A phenylalanine on a β-strand, with an arginine in a nearby loop and a run of leucines beyond it, marks this site on DNA damage-binding protein CMR1 from Suillineae. Facing it is a helical minibinder of 89 residues. Every structure and binding effect described here comes from computation, not measurement.

The target sequence, which may be a single domain of the protein: MKTSSDVFAVTQDNNIIYTGSRAGIVQRFDSRITSTKGDRIFNDPRTTQNNSVTNLKIFYDWQLLTSNIDGSLAMFDLRFPSNRTPIMSFTGNINTYITKTPIAVDPHEQFLFAAGQDRRIRLWSLRTGGPPLLSPASVFQKPFEDPVRALQVVEEQEGVLGLWATSGAALHKYNLGQTMEEEFEGMER

The starting binder: SIREKYVKLVEKILGMDADEIRKEMEKAGVFNPNAKVNIKHFALLLSVLKDSDSKSEKKILFNLLKQSFPGFPKDFFDAIEEVVEKLDQ

Co-folded model of the target and the binder:
């Protein structure tokens, strides 16, 4: 498989491989075919601005989440690869063509997390999109001392997410959705 | 009862915008008018929660709601939980 630009993001759904390039081009490849050039999909008009694709993630076999170096986060419908309009946008992320920032999604594919250039982690509903689900919890209110380079979200127990984040040499862990009462009940069970 | 009062309040505010929600919640005494409450955030979380059809999503959103507004009465959160569970019918 060969692209016209450096590949920054890759994801796979069975035999179909999706790539995102430095130039902002999203392509798909069929891994069952030994000598196929990829199909350019969604034809994002911002590719003339080198709006690099920094992350790709597939949801429900037919949705592709893209993140670009301009900070945009958007969901596209893989069933309509010629459609240039995302089915959903996640507003409020911050990046100005400077750095590749991480994203993460919980195992139930319900919540999107992203680190911004401002060293803050934001949270969205994957179902509804739009603005972040703001919270007074410290992980969402205070910038990290260093850029966030990696995020991972795990399910600790039903209804409780564990968020792991790296910032500089530090590894941070946050539990989301747990109250003191529910924490004690969960530990006793 | 205070619970019945809050249940009726929650049912009333589920379809409102943030400004209307603030007015109704202040009128009902959920928080005092001088409190710094991010009502836009409350309205967003509530709107995402009410339309959820996933048990795990509801639990996370409900707990985020409680964490975000620790000064609201426990009976008010109990009323939200009761109303949201009824919407699953």
């Amino acid at each position: 498989m060969k692209t016209s630009s450096d590949v920054f993001a890759v994801t796979q759904d069975n035999n179909i491989i999706y790539t995102g390039s430095r130039a902002g081009i999203v392509q798909r490849f069929d891994s069952r075919i030994t000598s196929t050039k990829g199909d350019r999909i969604f034809n994002d008009p911002r590719t003339t601005q080198n709006n690099s694709v920094t992350n790709l993630k597939i949801f429900y076999d037919w949705q592709l989440l893209t993140s670009n170096i301009d900070g945009s986060l958007a969901m596209f419908d893989l069933r309509f690869p010629s459609n240039r309009t995302p089915i959903m946008s996640f507003t409020g992320n911050i990046n100005t063509y400077i750095t590749k920032t991480p994203i993460a999604v919980d195992p139930h594919e319900q919540f999107l997390f992203a680190a911004g250039q401002d060293r803050r982690i934001r949270l969205w509903s994957l179902r509804t999109g739009g603005p972040p689900l703001l919270s007074p919890a410290s992980v969402f209110q205070k910038p990290f001392e260093d850029p966030v380079r990696a995020l991972q979200v795990v399910e600790e127990q039903e209804g409780v997410l564990g968020l792991w984040a790296t910032s500089g040499a530090a590894l941070h862990k946050y539990n989301l959705g747990q109250t003191m009462e529910e924490e004690f009940e969960g530990m006793e069970r | 009862s205070i619970r019945e009062k809050y249940v009726k309040l929650v049912e009333k505010i589920l379809g409102m915008d943030a400004d209307e929600i603030r007015k109704e919640m202040e009128k009902a005494g959920v928080f005092n008018p001088n409190a710094k409450v991010n009502i836009k955030h409350f309205a967003l979380l509530l709107s995402v929660l009410k339309d959820s059809d996933s048990k795990s999503e509801k639990k996370i959103l409900f707990n985020l709601l409680k964490q975000s507004f620790p000064g609201f009465p426990k009976d008010f959160f109990d009323a939200i939980e009761e109303v949201v569970e009824k919407l699953d019918q």

The binder's third helix lays H41, L44, L45 and V48 along the target loop from R127 to L134. Its fourth helix gathers E57, I60 and L61 around that phenylalanine, the target's F111.

What is the expected effect of K59R with L64M? Both sit on the fourth helix, where K59 rests against target E158 and L64 only grazes target L123 and G177. Predicted binding is about the same, so the starting design stays. R59 hydrogen bonds to the target's E158 backbone and touches G159, while M64 meets target L123, L133 and S135. Binder S68 loses its contact with target P136, which may offset those gains.

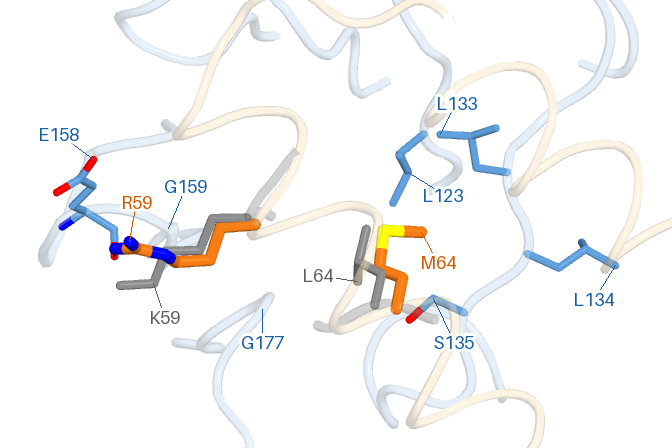
K59R and L64M near target L123, L133, S135, E158 and G159, with old side chains in gray, new ones in orange and target residues in blue. These views use one predicted model apiece and draw its polar contacts as dashes; only those that persist from model to model count as bonds in the text.

Does pairing D51Y with K55E damage modelled binding? D51, on the third helix, brushes target R127, and K55, on the fourth, has no lasting partner. It does, badly, and the variant has no reliable placement on the target. Removing an acid near the arginine could be responsible, but so could reversing the charge at position 55.

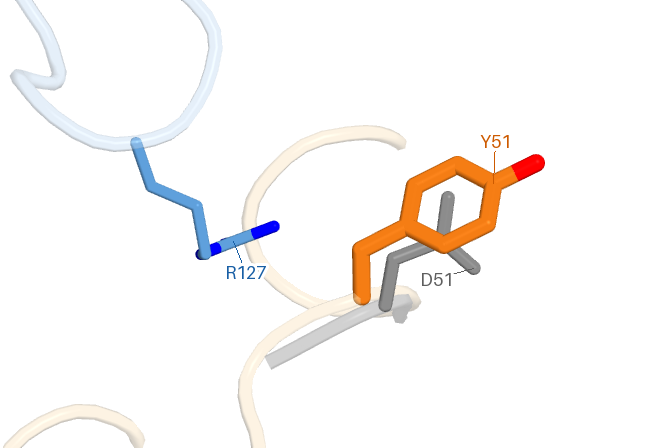
D51Y beside target R127, overlaid on the earlier pose.

Would L61F be predicted to mature affinity? L61, on the fourth helix, sits against target F111. No, predicted affinity erodes sharply, and no convincing binding mode emerges. Two aromatic rings can pair well, but the space beside F111 probably fits a leucine better than a larger, rigid ring.

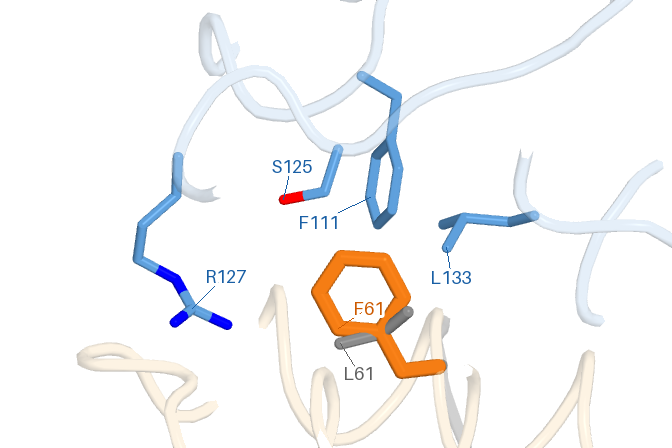
L61F near target F111, S125, R127 and L133, overlaid on the earlier pose.

What should we expect from E57R? This fourth-helix glutamate touches target Q110 and F111 and forms a salt bridge with R127. Binding is expected to diminish greatly, and the binder's position becomes uncertain. The likely reason is that an attractive charge pair gives way to two arginines that repel each other.

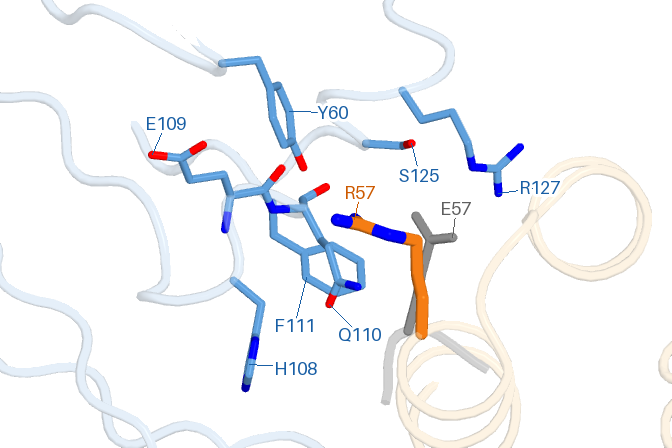
E57R near target Q110, F111 and R127, overlaid on the earlier pose.

Do S56Y and S68N together harm predicted binding? On the fourth helix, S56 hydrogen bonds to target Q110 and S68 touches target P136. They don't; predicted binding improves, and this becomes the best design so far.

Y56 hydrogen bonds to target D106 and lies against D106, H108, Q110, F111 and T179, whereas N68 only skims target L134 and S138. The binder shifts, bringing L64 onto target L123 and letting Q67 bond to the target's N175 backbone. Binder S54 and E57 let go of target Q110, and K59 leaves target E158. Tyrosine's broad ring and polar tip seem suited to this mixed patch, though this variant alone cannot divide the credit.

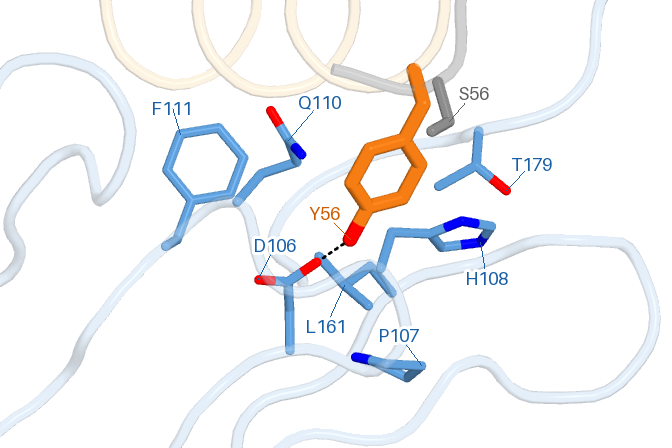
S56Y among target D106, H108, Q110, F111 and T179.

Would L61V with L64V count as affinity maturation in the model? These fourth-helix leucines now rest on target F111 and L123, respectively. No, modelled affinity falls, and both leucines stay. V61 still reaches F111, but V64 moves to target L133 and L134. Binder N68 gains a hydrogen bond to the L133 backbone, while Q67 loses its bond to target N175 and V48 leaves target T128. Valine is shorter and less comfortable in a helix, and either property could matter at either position.

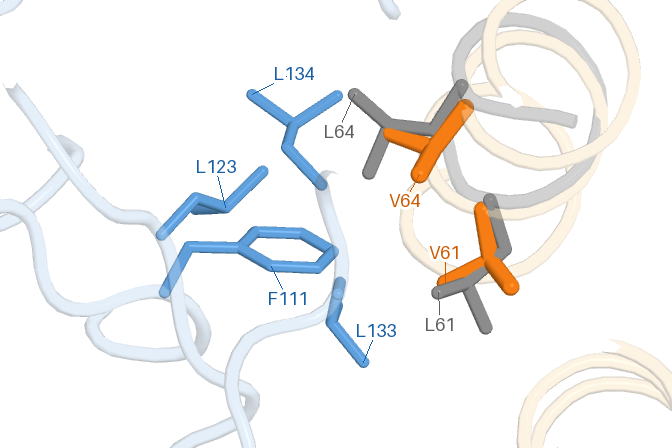
L61V and L64V with target F111, L123, L133 and L134.

How are D51E and E57P expected to affect binding? D51 lies at the fringe of target R127, while E57 holds the salt bridge to it and leans on target F111. The prediction is a large loss, with no dependable bound arrangement. Proline removes the charge and tends to disrupt helices, making it the likelier culprit, although D51E is not tested alone.

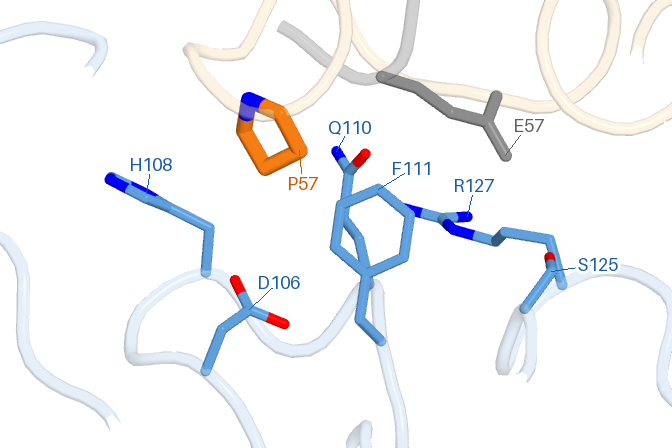
E57P near target Q110, F111, S125 and R127.

Is Y56K predicted to damage binding? The tyrosine bonds to target D106 and covers the patch around H108 and F111. It is; computed binding suffers severely, and the model cannot place the binder with confidence. Lysine could in principle pair with the aspartate, so the result suggests that charge is no replacement for the ring and its hydroxyl.

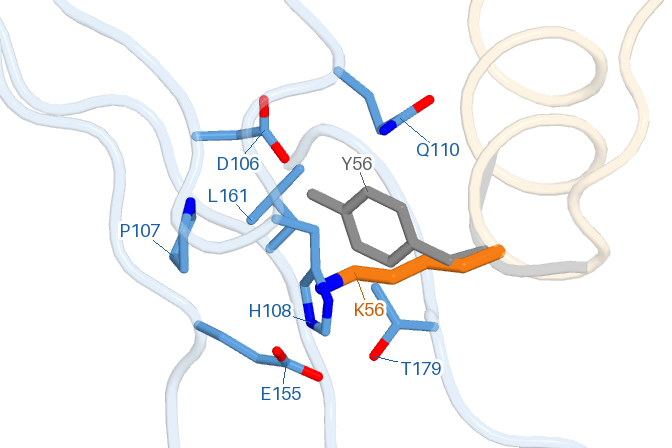
Y56K near target D106, H108, Q110 and T179, overlaid on the earlier pose.

Might H41M with S52Q raise predicted affinity? H41, on the third helix, now lies along target L133, L134 and S135 and hydrogen bonds to their backbone. S52, in the loop between the two interface helices, just reaches target R127. No, predicted affinity drops steeply, leaving the complex ill defined. Methionine cannot reproduce histidine's hydrogen bonds, but the larger loop residue may also be at fault.

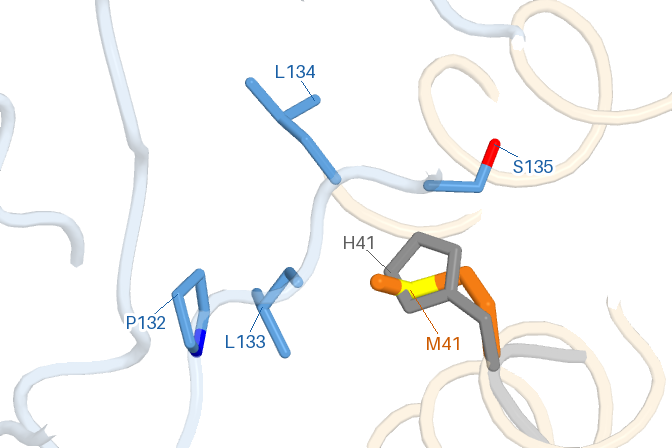
H41M beside target L133, L134 and S135, overlaid on the earlier pose.

What is S52Y expected to do on its own? The loop serine makes only glancing contact with target R127. Binding is expected to weaken greatly, and no trustworthy pose appears. So faint a contact does not explain the loss; perhaps the binder's loop needs a small residue to keep its shape.

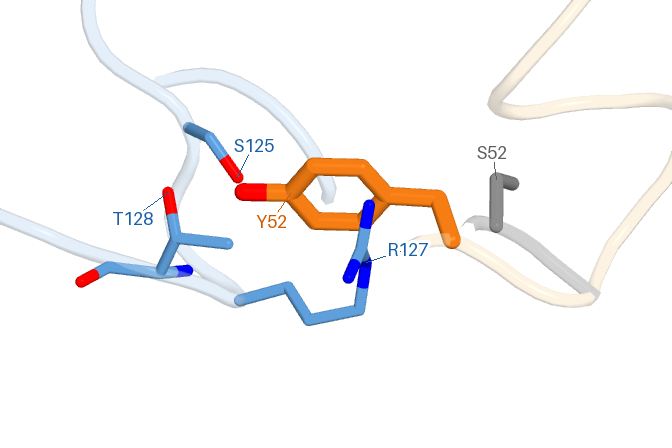
S52Y near target S125, R127 and T128, overlaid on the earlier pose.

Do E57L and L64F hurt binding in the model? E57 engages target F111 and R127, and L64 sits on target L123. They do; modelled binding is far worse. The binder adopts a different pose, with L57 on target W164 and F64 among target A150, L151, Q152, W164, T166 and L171. Losing the salt bridge while adding hydrophobic bulk may leave little to hold the helix in its original place.

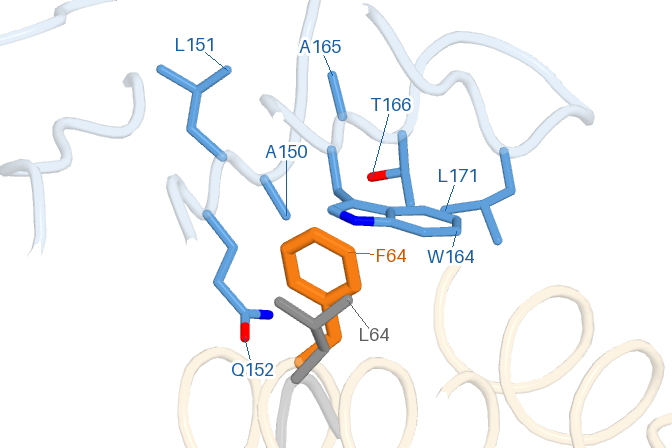
L64F among target A150, L151, Q152, W164, T166 and L171, with the earlier binder overlaid on the variant's pose.

Would D51's neighbour on the next helix, E57, mature computed affinity as E57V? The glutamate combines contact with target F111 and a charge pair with R127. No, computed affinity erodes heavily. V57 touches target Q110 and F111, but the salt bridge is gone, as is the backbone hydrogen bond from binder V48 to R127. Binder H41 and L64 also lose contacts, and new ones at V48, K55 and Y56 do not compensate. The result suggests that this position needs its negative charge, though valine's poor fit to helices may contribute.

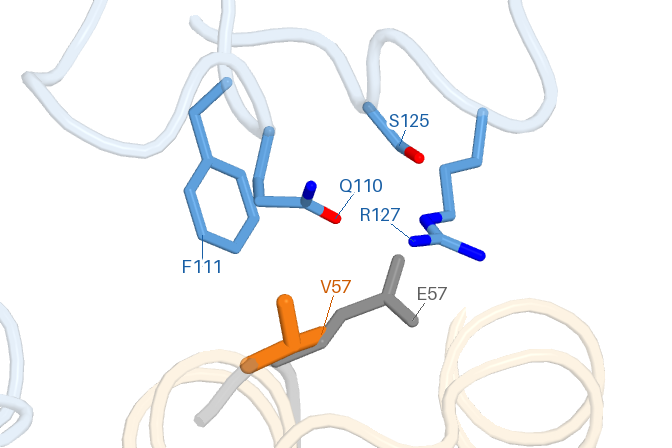
E57V with target Q110, F111, S125 and R127.

What effect is expected from H41G with Y56L? H41 follows the target backbone from L133 to S135, and Y56 occupies the patch around target D106. Binding is expected to fall a long way, with no clear docking arrangement. Each helix gives up a hydrogen-bonding ring, and glycine may also loosen the third helix, so either substitution could account for it.

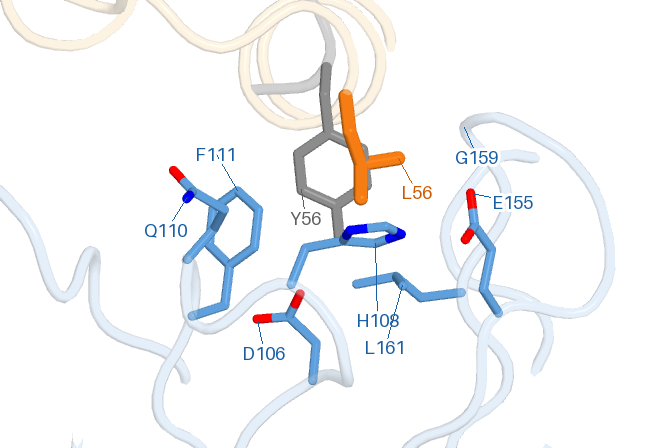
Y56L near target D106, H108, Q110 and F111.

Does L44H damage predicted binding? This third-helix leucine lies against target P131 and L133. It doesn't; predicted binding improves, and H44 joins Y56 and N68 in the best design so far. Histidine keeps both contacts and adds a hydrogen bond to the P131 backbone, plausibly satisfying an exposed carbonyl that leucine cannot. Elsewhere, binder K59 regains target E158, L61 reaches target L133 and N63 bonds to the target's G159 backbone, while L64 slips off target L123.

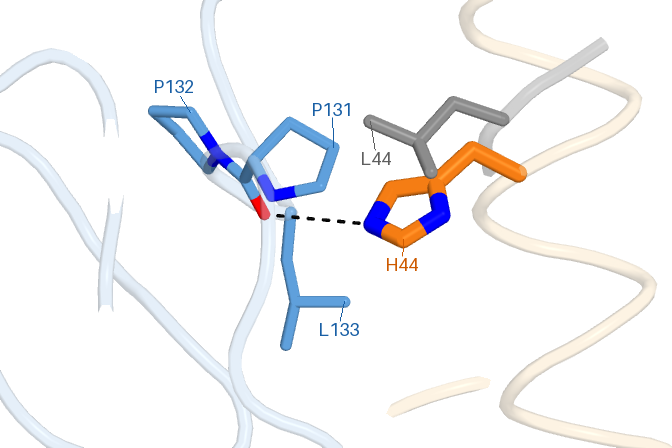
L44H beside target P131, P132 and L133.

Would Y56L alone be predicted to mature affinity? In this design the tyrosine bonds to target D106 and also contacts H108, Q110, F111 and E155. No, predicted affinity is much lower. Leucine retains only H108, and although binder S54 recovers its bond to target Q110, N68 loses a contact with target P136. Together with Y56K, this points to tyrosine's reach, flat ring and hydroxyl as the useful features.

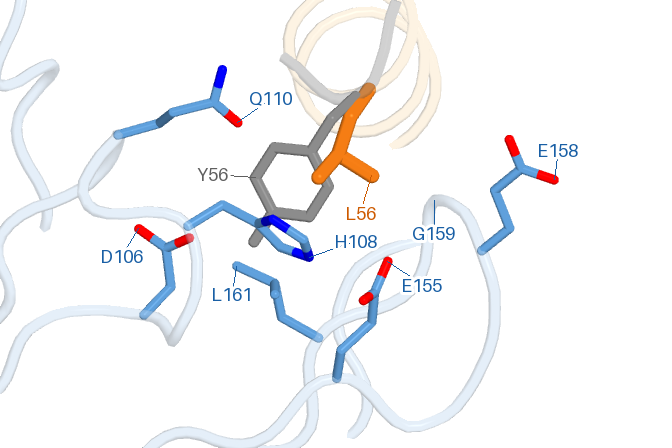
Y56L with target D106, H108, Q110 and E155.

What is the expected effect of S52Y now that H44 is present? The serine still only brushes target R127. Binding is again expected to diminish greatly. This time the binder shifts, and Y52 settles against target L133 and L134, bonding to the L134 backbone. Binder Y56 and N63 gain contacts too, but H41 leaves L134 and H44 loses its hold on target P131. The tyrosine appears to win its place at the third helix's expense.

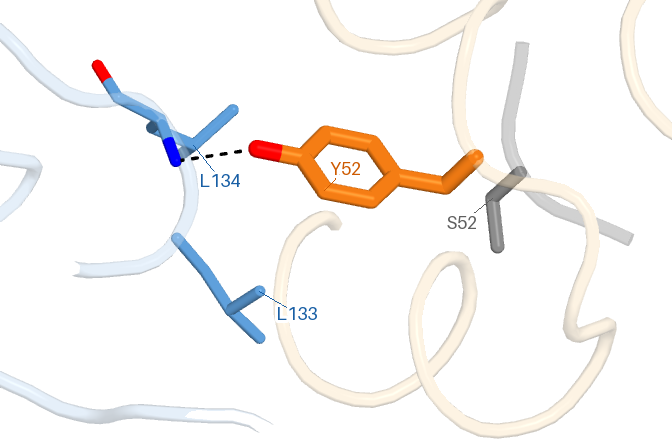
S52Y beside target L133 and L134, with the earlier binder overlaid on the variant's pose.

Does H41N harm modelled binding? In the best design so far, this histidine simply rests on target L134, without its earlier hydrogen bonds. It doesn't; modelled binding improves, and the substitution is kept. N41 holds on to L134 and bonds to the target's S135 backbone. As the binder shifts, Y56 and K59 reach target T179 and N63 bonds to the target's L176 backbone. In exchange, H44 loses its bond to target P131, and K59 and I60 leave target E158 and G159. A compact amide may suit this stretch of backbone while allowing both helices to seat better.

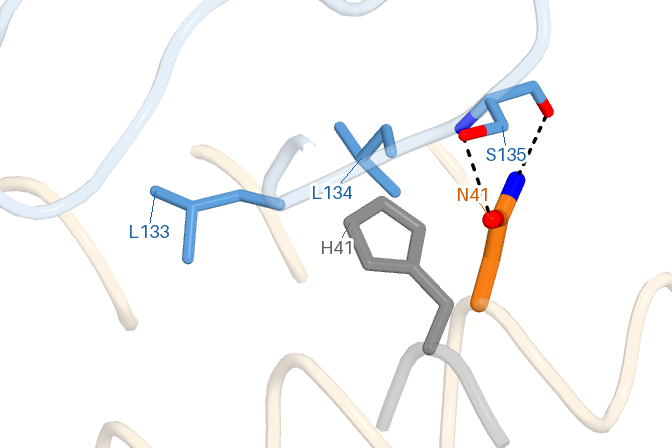
H41N beside target L133, L134 and S135.

The best design overall carries H41N, L44H, S56Y and S68N. It is predicted to bind far better than the starting design, with a confidently modelled interface.

Its sequence: SIREKYVKLVEKILGMDADEIRKEMEKAGVFNPNAKVNIKNFAHLLSVLKDSDSKYEKKILFNLLKQNFPGFPKDFFDAIEEVVEKLDQ

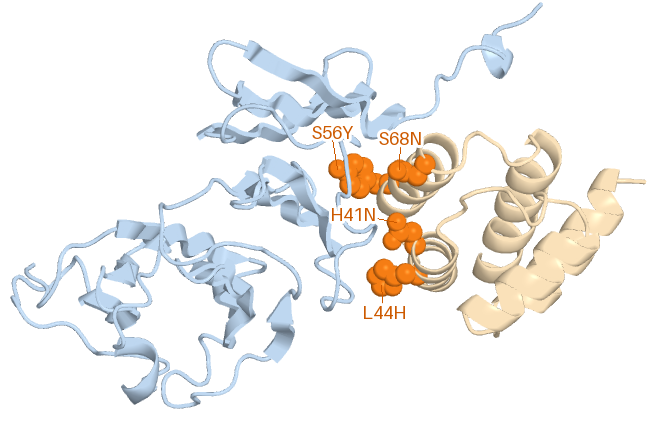
The whole final complex, with the target in pale blue, the binder in pale orange and the side chains that differ from the start as orange spheres.

So what does this target want from a binder? On the fourth helix, the predictions favor tyrosine at 56, reaching target D106 across the patch beside F111, and glutamate at 57, paired with target R127. The favored design keeps aliphatic side chains at 60, 61 and 64, covering target F111, L161, L133 and L123. Around them, binder K55 and K59 form salt bridges with target E181, and N63 and Q67 hydrogen bonds to the target strand from Y174 to L176.

On the third helix, the predictions favor polar side chains that can also pack, asparagine at 41 and histidine at 44, along the target loop from P131 to S135, with binder L45 and V48 supplying hydrophobic contact. They argue against giving up the acid at 57, trading the tyrosine at 56 for lysine or leucine, putting an aromatic ring at 52 or 61, and shortening both leucines at 61 and 64 to valine.